# Designing an antibody Fv against an Actinomadura SUKH-3 domain containing protein

Target sequence: MTSPEEDFDRALRRAGWHPGRKVDISAYRTWYAAEGYEQHAAGETFLEEYGGLRFDESGPGVSVARQPFFIDPSRTGGEDELVAAWAENLGKNIVPLGDLEREMITFGMDEDGLIYLFAGFAKVKGANREGLKSLVLGIDGETLDG

Starting Fv, numbered sequentially along each chain: VH: QVQLQQSDAELVKPGASVKISCKASGYTYKGPSFHWVKQKPEQGLEWIGYIGLYRGTTKYNEKFKGKATLTADKSSSTAYMQLNSLTSEDSAVYFCKMYRHEYWGQGTTLTVSS VL: DIVMTQSQKFMSTSLGNRVSVTCKASQNITDILAWFQQKPGQSPKTLIYSASFRASGVPDRFTGSGSGTDFTLTINNVQSEDLAEYFCQQRYGRIPTFGGGTKLEIK

In silico complex, binder last:
Amino acid sequence: MTSPEEDFDRALRRAGWHPGRKVDISAYRTWYAAEGYEQHAAGETFLEEYGGLRFDESGPGVSVARQPFFIDPSRTGGEDELVAAWAENLGKNIVPLGDLEREMITFGMDEDGLIYLFAGFAKVKGANREGLKSLVLGIDGETLDG
Amino acid sequence: QVQLQQSDAELVKPGASVKISCKASGYTYKGPSFHWVKQKPEQGLEWIGYIGLYRGTTKYNEKFKGKATLTADKSSSTAYMQLNSLTSEDSAVYFCKMYRHEYWGQGTTLTVSS
Amino acid sequence: DIVMTQSQKFMSTSLGNRVSVTCKASQNITDILAWFQQKPGQSPKTLIYSASFRASGVPDRFTGSGSGTDFTLTINNVQSEDLAEYFCQQRYGRIPTFGGGTKLEIK
Repeated sequence: MTSPEEDFDRALRRAGWHPGRKVDISAYRTWYAAEGYEQHAAGETFLEEYGGLRFDESGPGVSVARQPFFIDPSRTGGEDELVAAWAENLGKNIVPLGDLEREMITFGMDEDGLIYLFAGFAKVKGANREGLKSLVLGIDGETLDG
Repeated sequence: QVQLQQSDAELVKPGASVKISCKASGYTYKGPSFHWVKQKPEQGLEWIGYIGLYRGTTKYNEKFKGKATLTADKSSSTAYMQLNSLTSEDSAVYFCKMYRHEYWGQGTTLTVSS
Repeated sequence: DIVMTQSQKFMSTSLGNRVSVTCKASQNITDILAWFQQKPGQSPKTLIYSASFRASGVPDRFTGSGSGTDFTLTINNVQSEDLAEYFCQQRYGRIPTFGGGTKLEIK
């Protein structure tokens, strides 16, 4: 039996993460500017460490099912109306980070580092690494219905 | 179940304009986008652009800028595409499609004939 | 713009055979690729999304594969109702683009 932190570390390493990982995010910056998003430091810091990672696992999670997801803002083309609608409703500046459940759900980050899933509702998954951990391990979050 | 109902076929003269509609029925989530696609039999499918219902944000294939103008009415869940300065090259079937939900309209045939 | 190329414009086969339709992207699109089927006189229908996942109601004899730039739609045990045009579409870039299509004829 392993701890949640051990399971999370293992999943990160399987996806290609390592301590000290830092990737060039210039392509993401260009994409955000072209799509009209206001970039923020929290999103850039997150993408410098986790950008490009793909998590392919599905099945039972800690409190909800785990779903495959990909951290790549370029996979969210055409979702600007969805992201803008939730950003306005929540009073936050939100940039998209990628997709979950094979393009069915867009997830994003506000300027405070909180990660959200957007569907017919929004779920808060936590800030920064804790939000990523919630996605990886299948940890439920607070549902926001607007 | 979401359905997309497009306006009827049009027969128009060169130089005229036409406005094609696409009405969504069923349920929509926050921020849906309507995509428009042109099809000529020997030329395949071309993406024209999209319009979002929430902000009215548009994005166009550069090829169709000036030819197509996309608008929407949020209250009626209806997207519109106006095609201007029609020529025989605009004769095609035009489809609307709702993004991420794999719903296609039935198509609207446009015939431009003198 | 990302160019999607389907090098086979026409394919001919017999009932029960296996055919593969290919699609090549001009740059890496990860797996954001869909396959559509269009039968004569009908609207397109989605067969495959995210390169390899069947849309609801699509028979399992249709499979998709590939990632990056090279993608394949495989039709196993071809049936008479598979007479159609097949085309791919990418949605990874800022502007979605379609392949030119592949018409499948069944002898």

Every structure and binding effect described here is predicted by computation rather than measured.

## Trial 1

With heavy-chain K30I and R55K and light-chain Y92H and R94P, predicted affinity falls. The heavy-chain replacements keep most of their contacts. Light-chain Y92, however, hydrogen-bonds to target D72 and lies against S74 and R75, whereas histidine only grazes S74. That loss is a plausible cause, though the four changes cannot be separated.

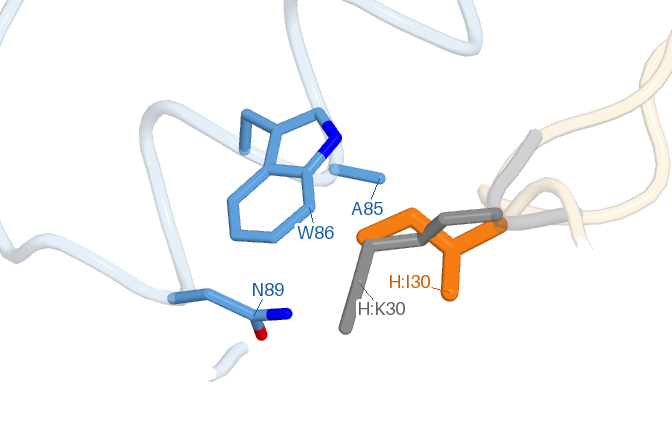
Heavy-chain K30I beside target A85, W86 and N89, with the old side chain gray, the new one orange and target residues blue. In every panel, a dashed line is a polar contact in that particular model; the text goes by what most predictions agree on, which may be fewer bonds.

## Trial 2

Light-chain S52R lowers predicted affinity. Serine makes no lasting contact, while arginine forms salt bridges with target D56 and E101 but approaches the positive R54. Light-chain T30 also loses its hydrogen bond to target R75, and light-chain D31 ends up near the like-charged target E101. These costs may outweigh the new bridges.

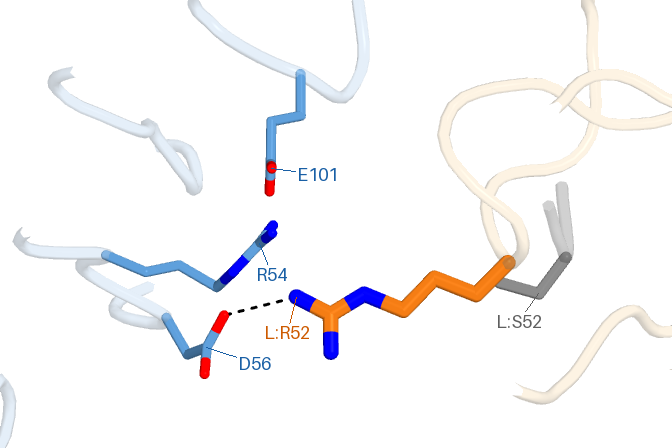
Light-chain S52R with target R54, D56 and E101.

## Trial 3

Light-chain F53Y leaves predicted affinity about the same. Either ring rests against target R102, and the tyrosine hydroxyl adds a hydrogen bond to it, perhaps only replacing one made by water. The change is not kept.

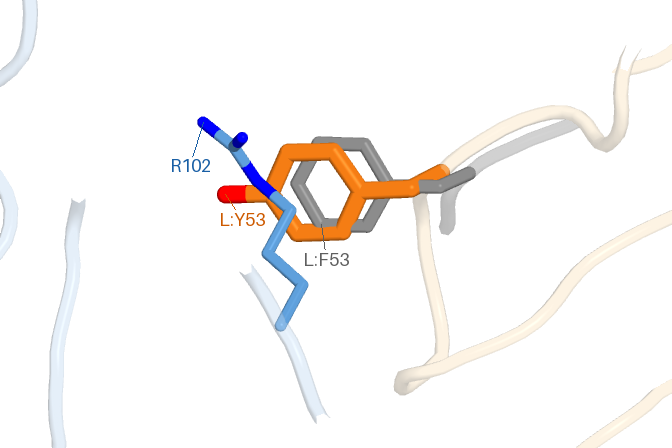
Light-chain F53Y beside target R102.

## Trial 4

Heavy-chain T57I comes with light-chain T30D, R91P and R94V, and predicted affinity falls sharply. No reliable complex emerges, so we can reason only from the old contacts. Isoleucine cannot make the side-chain hydrogen bond from heavy-chain T57 to target E81, and proline cannot replace the salt bridge from light-chain R91 to target E103. Either loss could contribute.

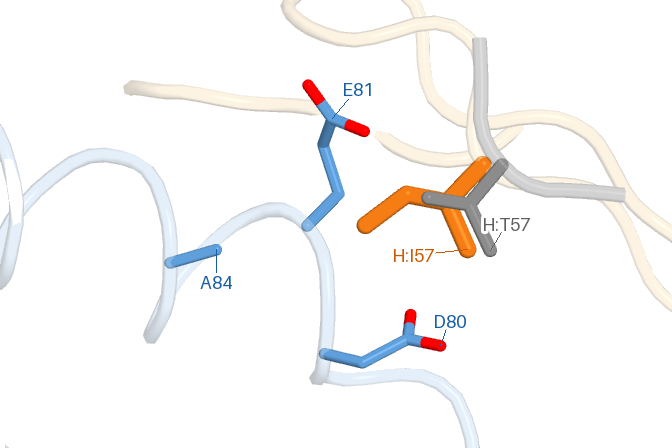
Heavy-chain T57I with target D80, E81 and A84.

## Trial 5

Predicted affinity also falls steeply with heavy-chain G31L and T57K plus light-chain S50Q and R91G. Again the Fv cannot be placed with confidence. The replaced side chains include those bonding to target E81 and E103, and leucine may crowd the spot where heavy-chain G31 skims target E81 and L82. No single culprit is isolated.

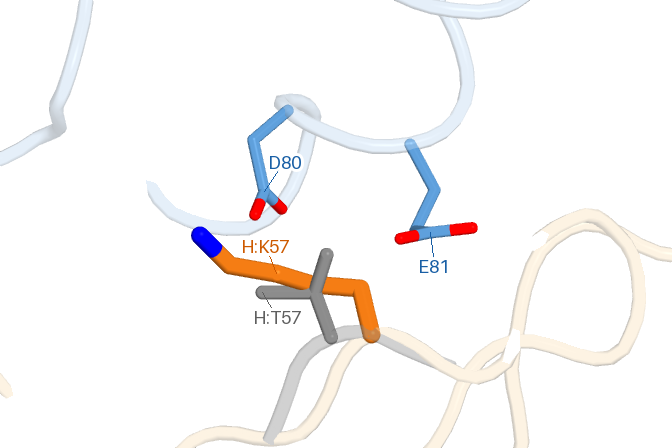
Heavy-chain T57K, laid onto the earlier design's pose, near target D80 and E81.

## Trial 6

Light-chain Y92F alone produces a large fall in predicted affinity. Phenylalanine keeps the ring that lies against target D72, S74 and R75 but lacks the hydroxyl that bonds to D72. That bond therefore looks important, although the variant's placement is too uncertain to inspect.

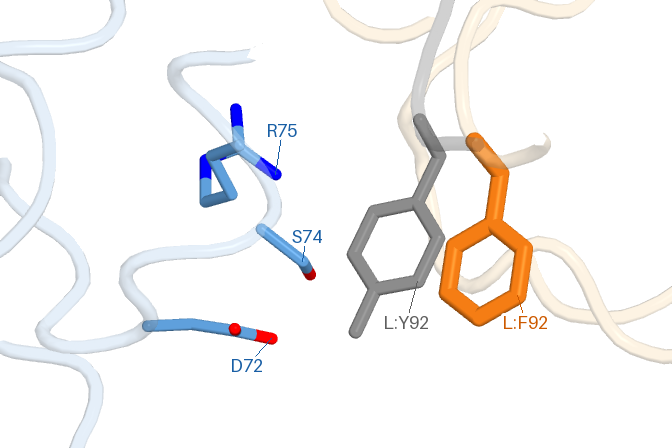
Light-chain Y92F with target D72, S74 and R75.

## Trial 7

With light-chain I32L, predicted affinity holds roughly steady. Both isomers sit against target R75 and E103, suggesting that either shape fits. Heavy-chain R100 gains a hydrogen bond to the target's R75 backbone without evident benefit. The starting Fv remains the best design so far.

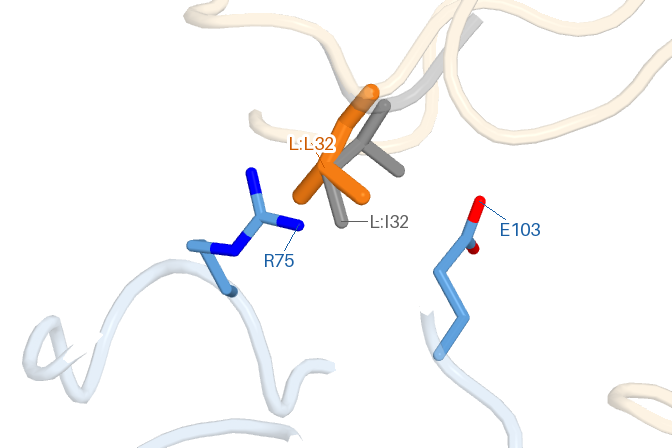
Light-chain I32L beside target R75 and E103.

## Trial 8

Heavy-chain T57N and Y99I join light-chain I32L and F53Y, and predicted affinity rises. Where heavy-chain T57 hydrogen-bonds only to target E81, the asparagine reaches D80 as well. Heavy-chain I99 gives up the tyrosine's contacts with target G77 and E79, while the light-chain changes repeat their earlier contacts.

Since those two are neutral separately, the heavy-chain pair may be responsible, though a combined effect is possible. All four are carried forward in the new best design so far.

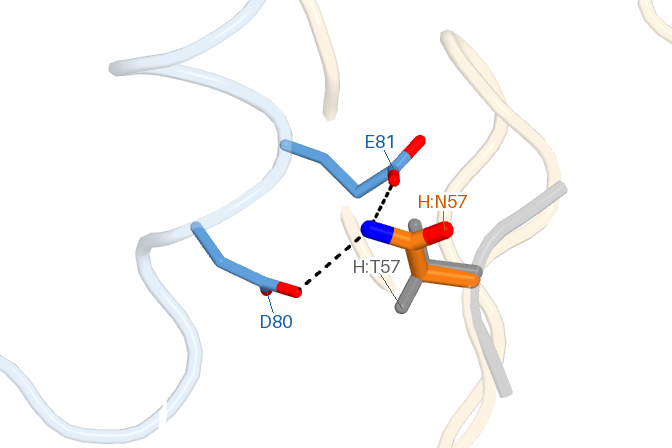
Heavy-chain T57N with target D80 and E81.

## Trial 9

Light-chain S52R returns on this new background, and predicted affinity rises. Unlike serine, arginine reaches the target, pairing with E101 while still lying near R54. This time light-chain T30 keeps its bond to target R75. Heavy-chain K30 gains contact with target N89 and G146, and heavy-chain G31 forms a backbone hydrogen bond with target L82, although the light chain loses contacts with target E103.

A slightly different seating of the Fv may explain the reversal from trial 2. The change is kept.

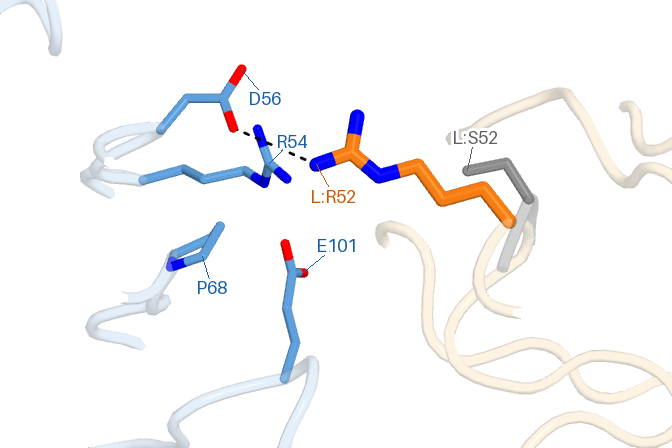
Light-chain S52R among target R54, D56, P68 and E101.

## Trial 10

With light-chain T30N, predicted affinity falls a long way. Threonine leans on target F70 and hydrogen-bonds to R75, whereas asparagine merely brushes D72. Light-chain Y92 also loses its hold on target D72. Threonine's compact pairing of methyl and hydroxyl seems to suit this partly aromatic, partly polar spot better than an amide.

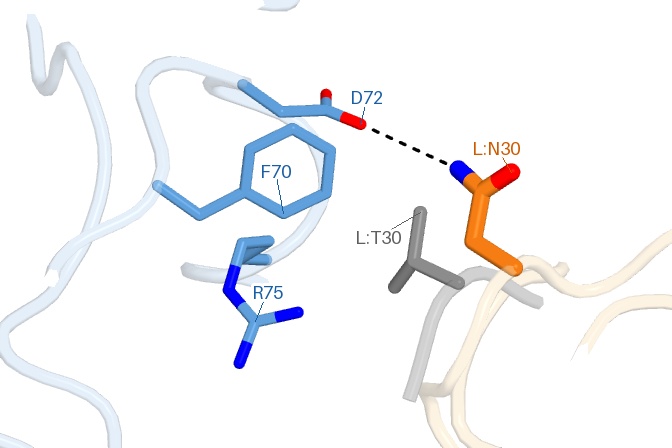
Light-chain T30N with target F70, D72 and R75.

## Trial 11

Heavy-chain Y54F makes little difference to predicted affinity. The hydrogen bond to target E88 disappears, but the ring still covers E81, A84, A85 and E88, and the backbone bond to E81 survives. Here the hydroxyl appears dispensable. The best design so far retains tyrosine.

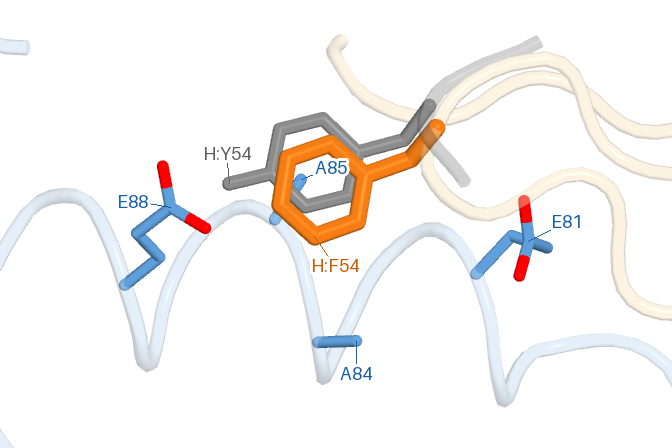
Heavy-chain Y54F against target E81, A84, A85 and E88.

## Trial 12

Heavy-chain Y29K, G31T, R55H and R100G together lower predicted affinity. Heavy-chain K29 gains a salt bridge to target E79, while heavy-chain T31 and H55 hydrogen-bond to target E81 and E88, respectively. In exchange, the arginines' salt bridges to target E81 and E79 go, as do the backbone bond to L82 and much of the packing by heavy-chain K30. The losses seem to dominate, but cannot be pinned on one change.

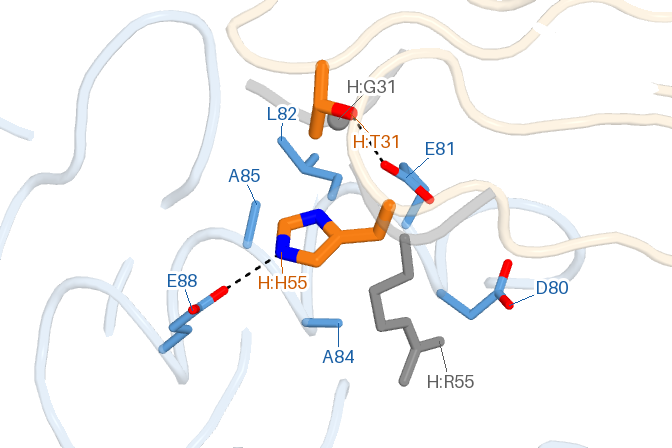
Heavy-chain R55H and G31T with target D80, E81, L82, A84, A85 and E88.

## Trial 13

Predicted affinity falls with heavy-chain E102N. Glutamate lies against target M104, which the shorter asparagine hardly reaches. Light-chain R91 gains contacts, but light-chain Y92 lets go of target D72 and R75, so the cost may partly reflect a wider shift across the interface.

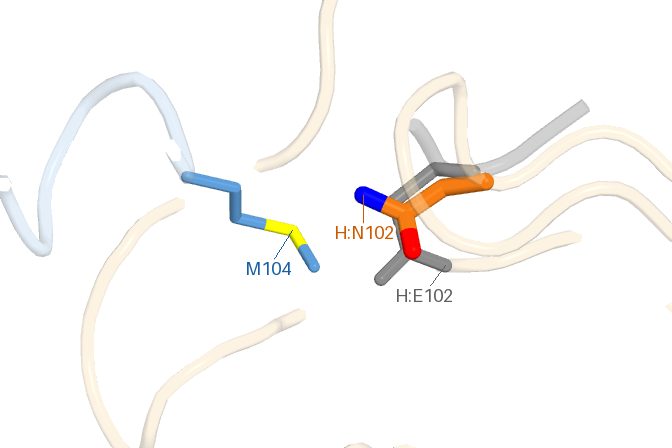
Heavy-chain E102N beside target M104.

## Trial 14

Light-chain D31N raises predicted affinity. Aspartate forms a salt bridge with target R75 but sits close to the negative E101. Neutral asparagine hydrogen-bonds to both and also rests on target F70. Relieving the repulsion while adding these contacts probably more than repays the lost bridge, and the change is kept.

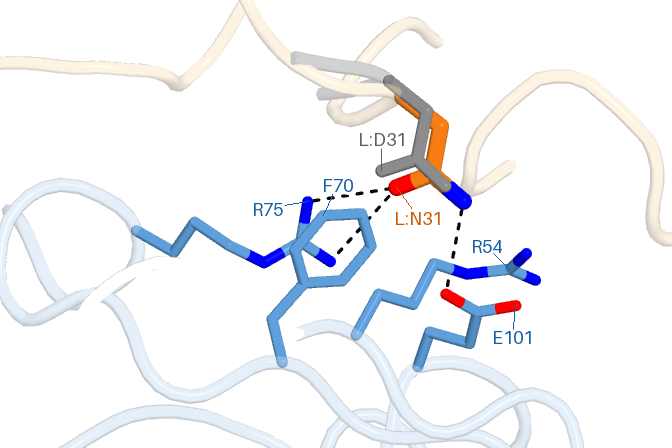
Light-chain D31N with target R54, F70, R75 and E101.

## The final design and what the target wants

The best design overall carries heavy-chain T57N and Y99I with light-chain D31N, I32L, S52R and F53Y. Its predicted affinity is far above that of the starting Fv, and its interface is confidently modelled.

Final sequences: VH: QVQLQQSDAELVKPGASVKISCKASGYTYKGPSFHWVKQKPEQGLEWIGYIGLYRGNTKYNEKFKGKATLTADKSSSTAYMQLNSLTSEDSAVYFCKMIRHEYWGQGTTLTVSS VL: DIVMTQSQKFMSTSLGNRVSVTCKASQNITNLLAWFQQKPGQSPKTLIYSARYRASGVPDRFTGSGSGTDFTLTINNVQSEDLAEYFCQQRYGRIPTFGGGTKLEIK

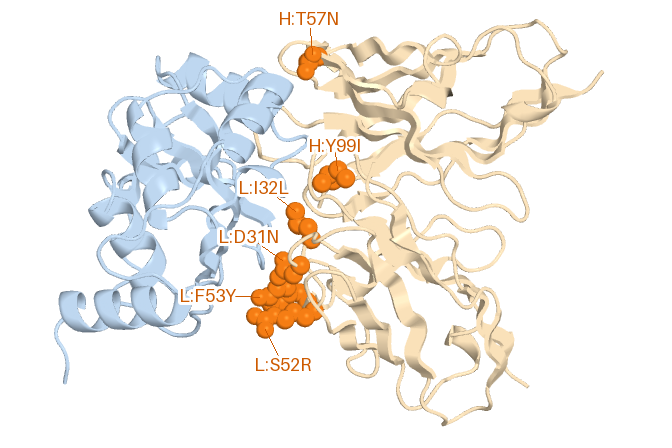
The final complex, with the target pale blue, the Fv pale orange and side chains that differ from the start as orange spheres.

Around target F70, D72 and R75, the predictions favor threonine at light-chain 30, a neutral amide at light-chain 31 and tyrosine at light-chain 92, each supported by a single change. Light-chain R52 can help by pairing with target E101, depending on its background. Light-chain 32 accepts isoleucine or leucine, and light-chain 53 phenylalanine or tyrosine.

Along the target helix from D80 to N89, the models favor an aromatic ring at heavy-chain 54 and, on the weaker evidence of grouped changes, glycine at heavy-chain 31, arginine at heavy-chain 55 and a hydrogen-bond donor such as asparagine at heavy-chain 57. Beside target M104, they prefer glutamate to asparagine at heavy-chain 102.

The predictions argue against removing the light-chain Y92 hydroxyl, placing an amide at light-chain 30, leaving an acid next to target E101, or adding salt bridges at the expense of the existing hydrogen bonds around target R75.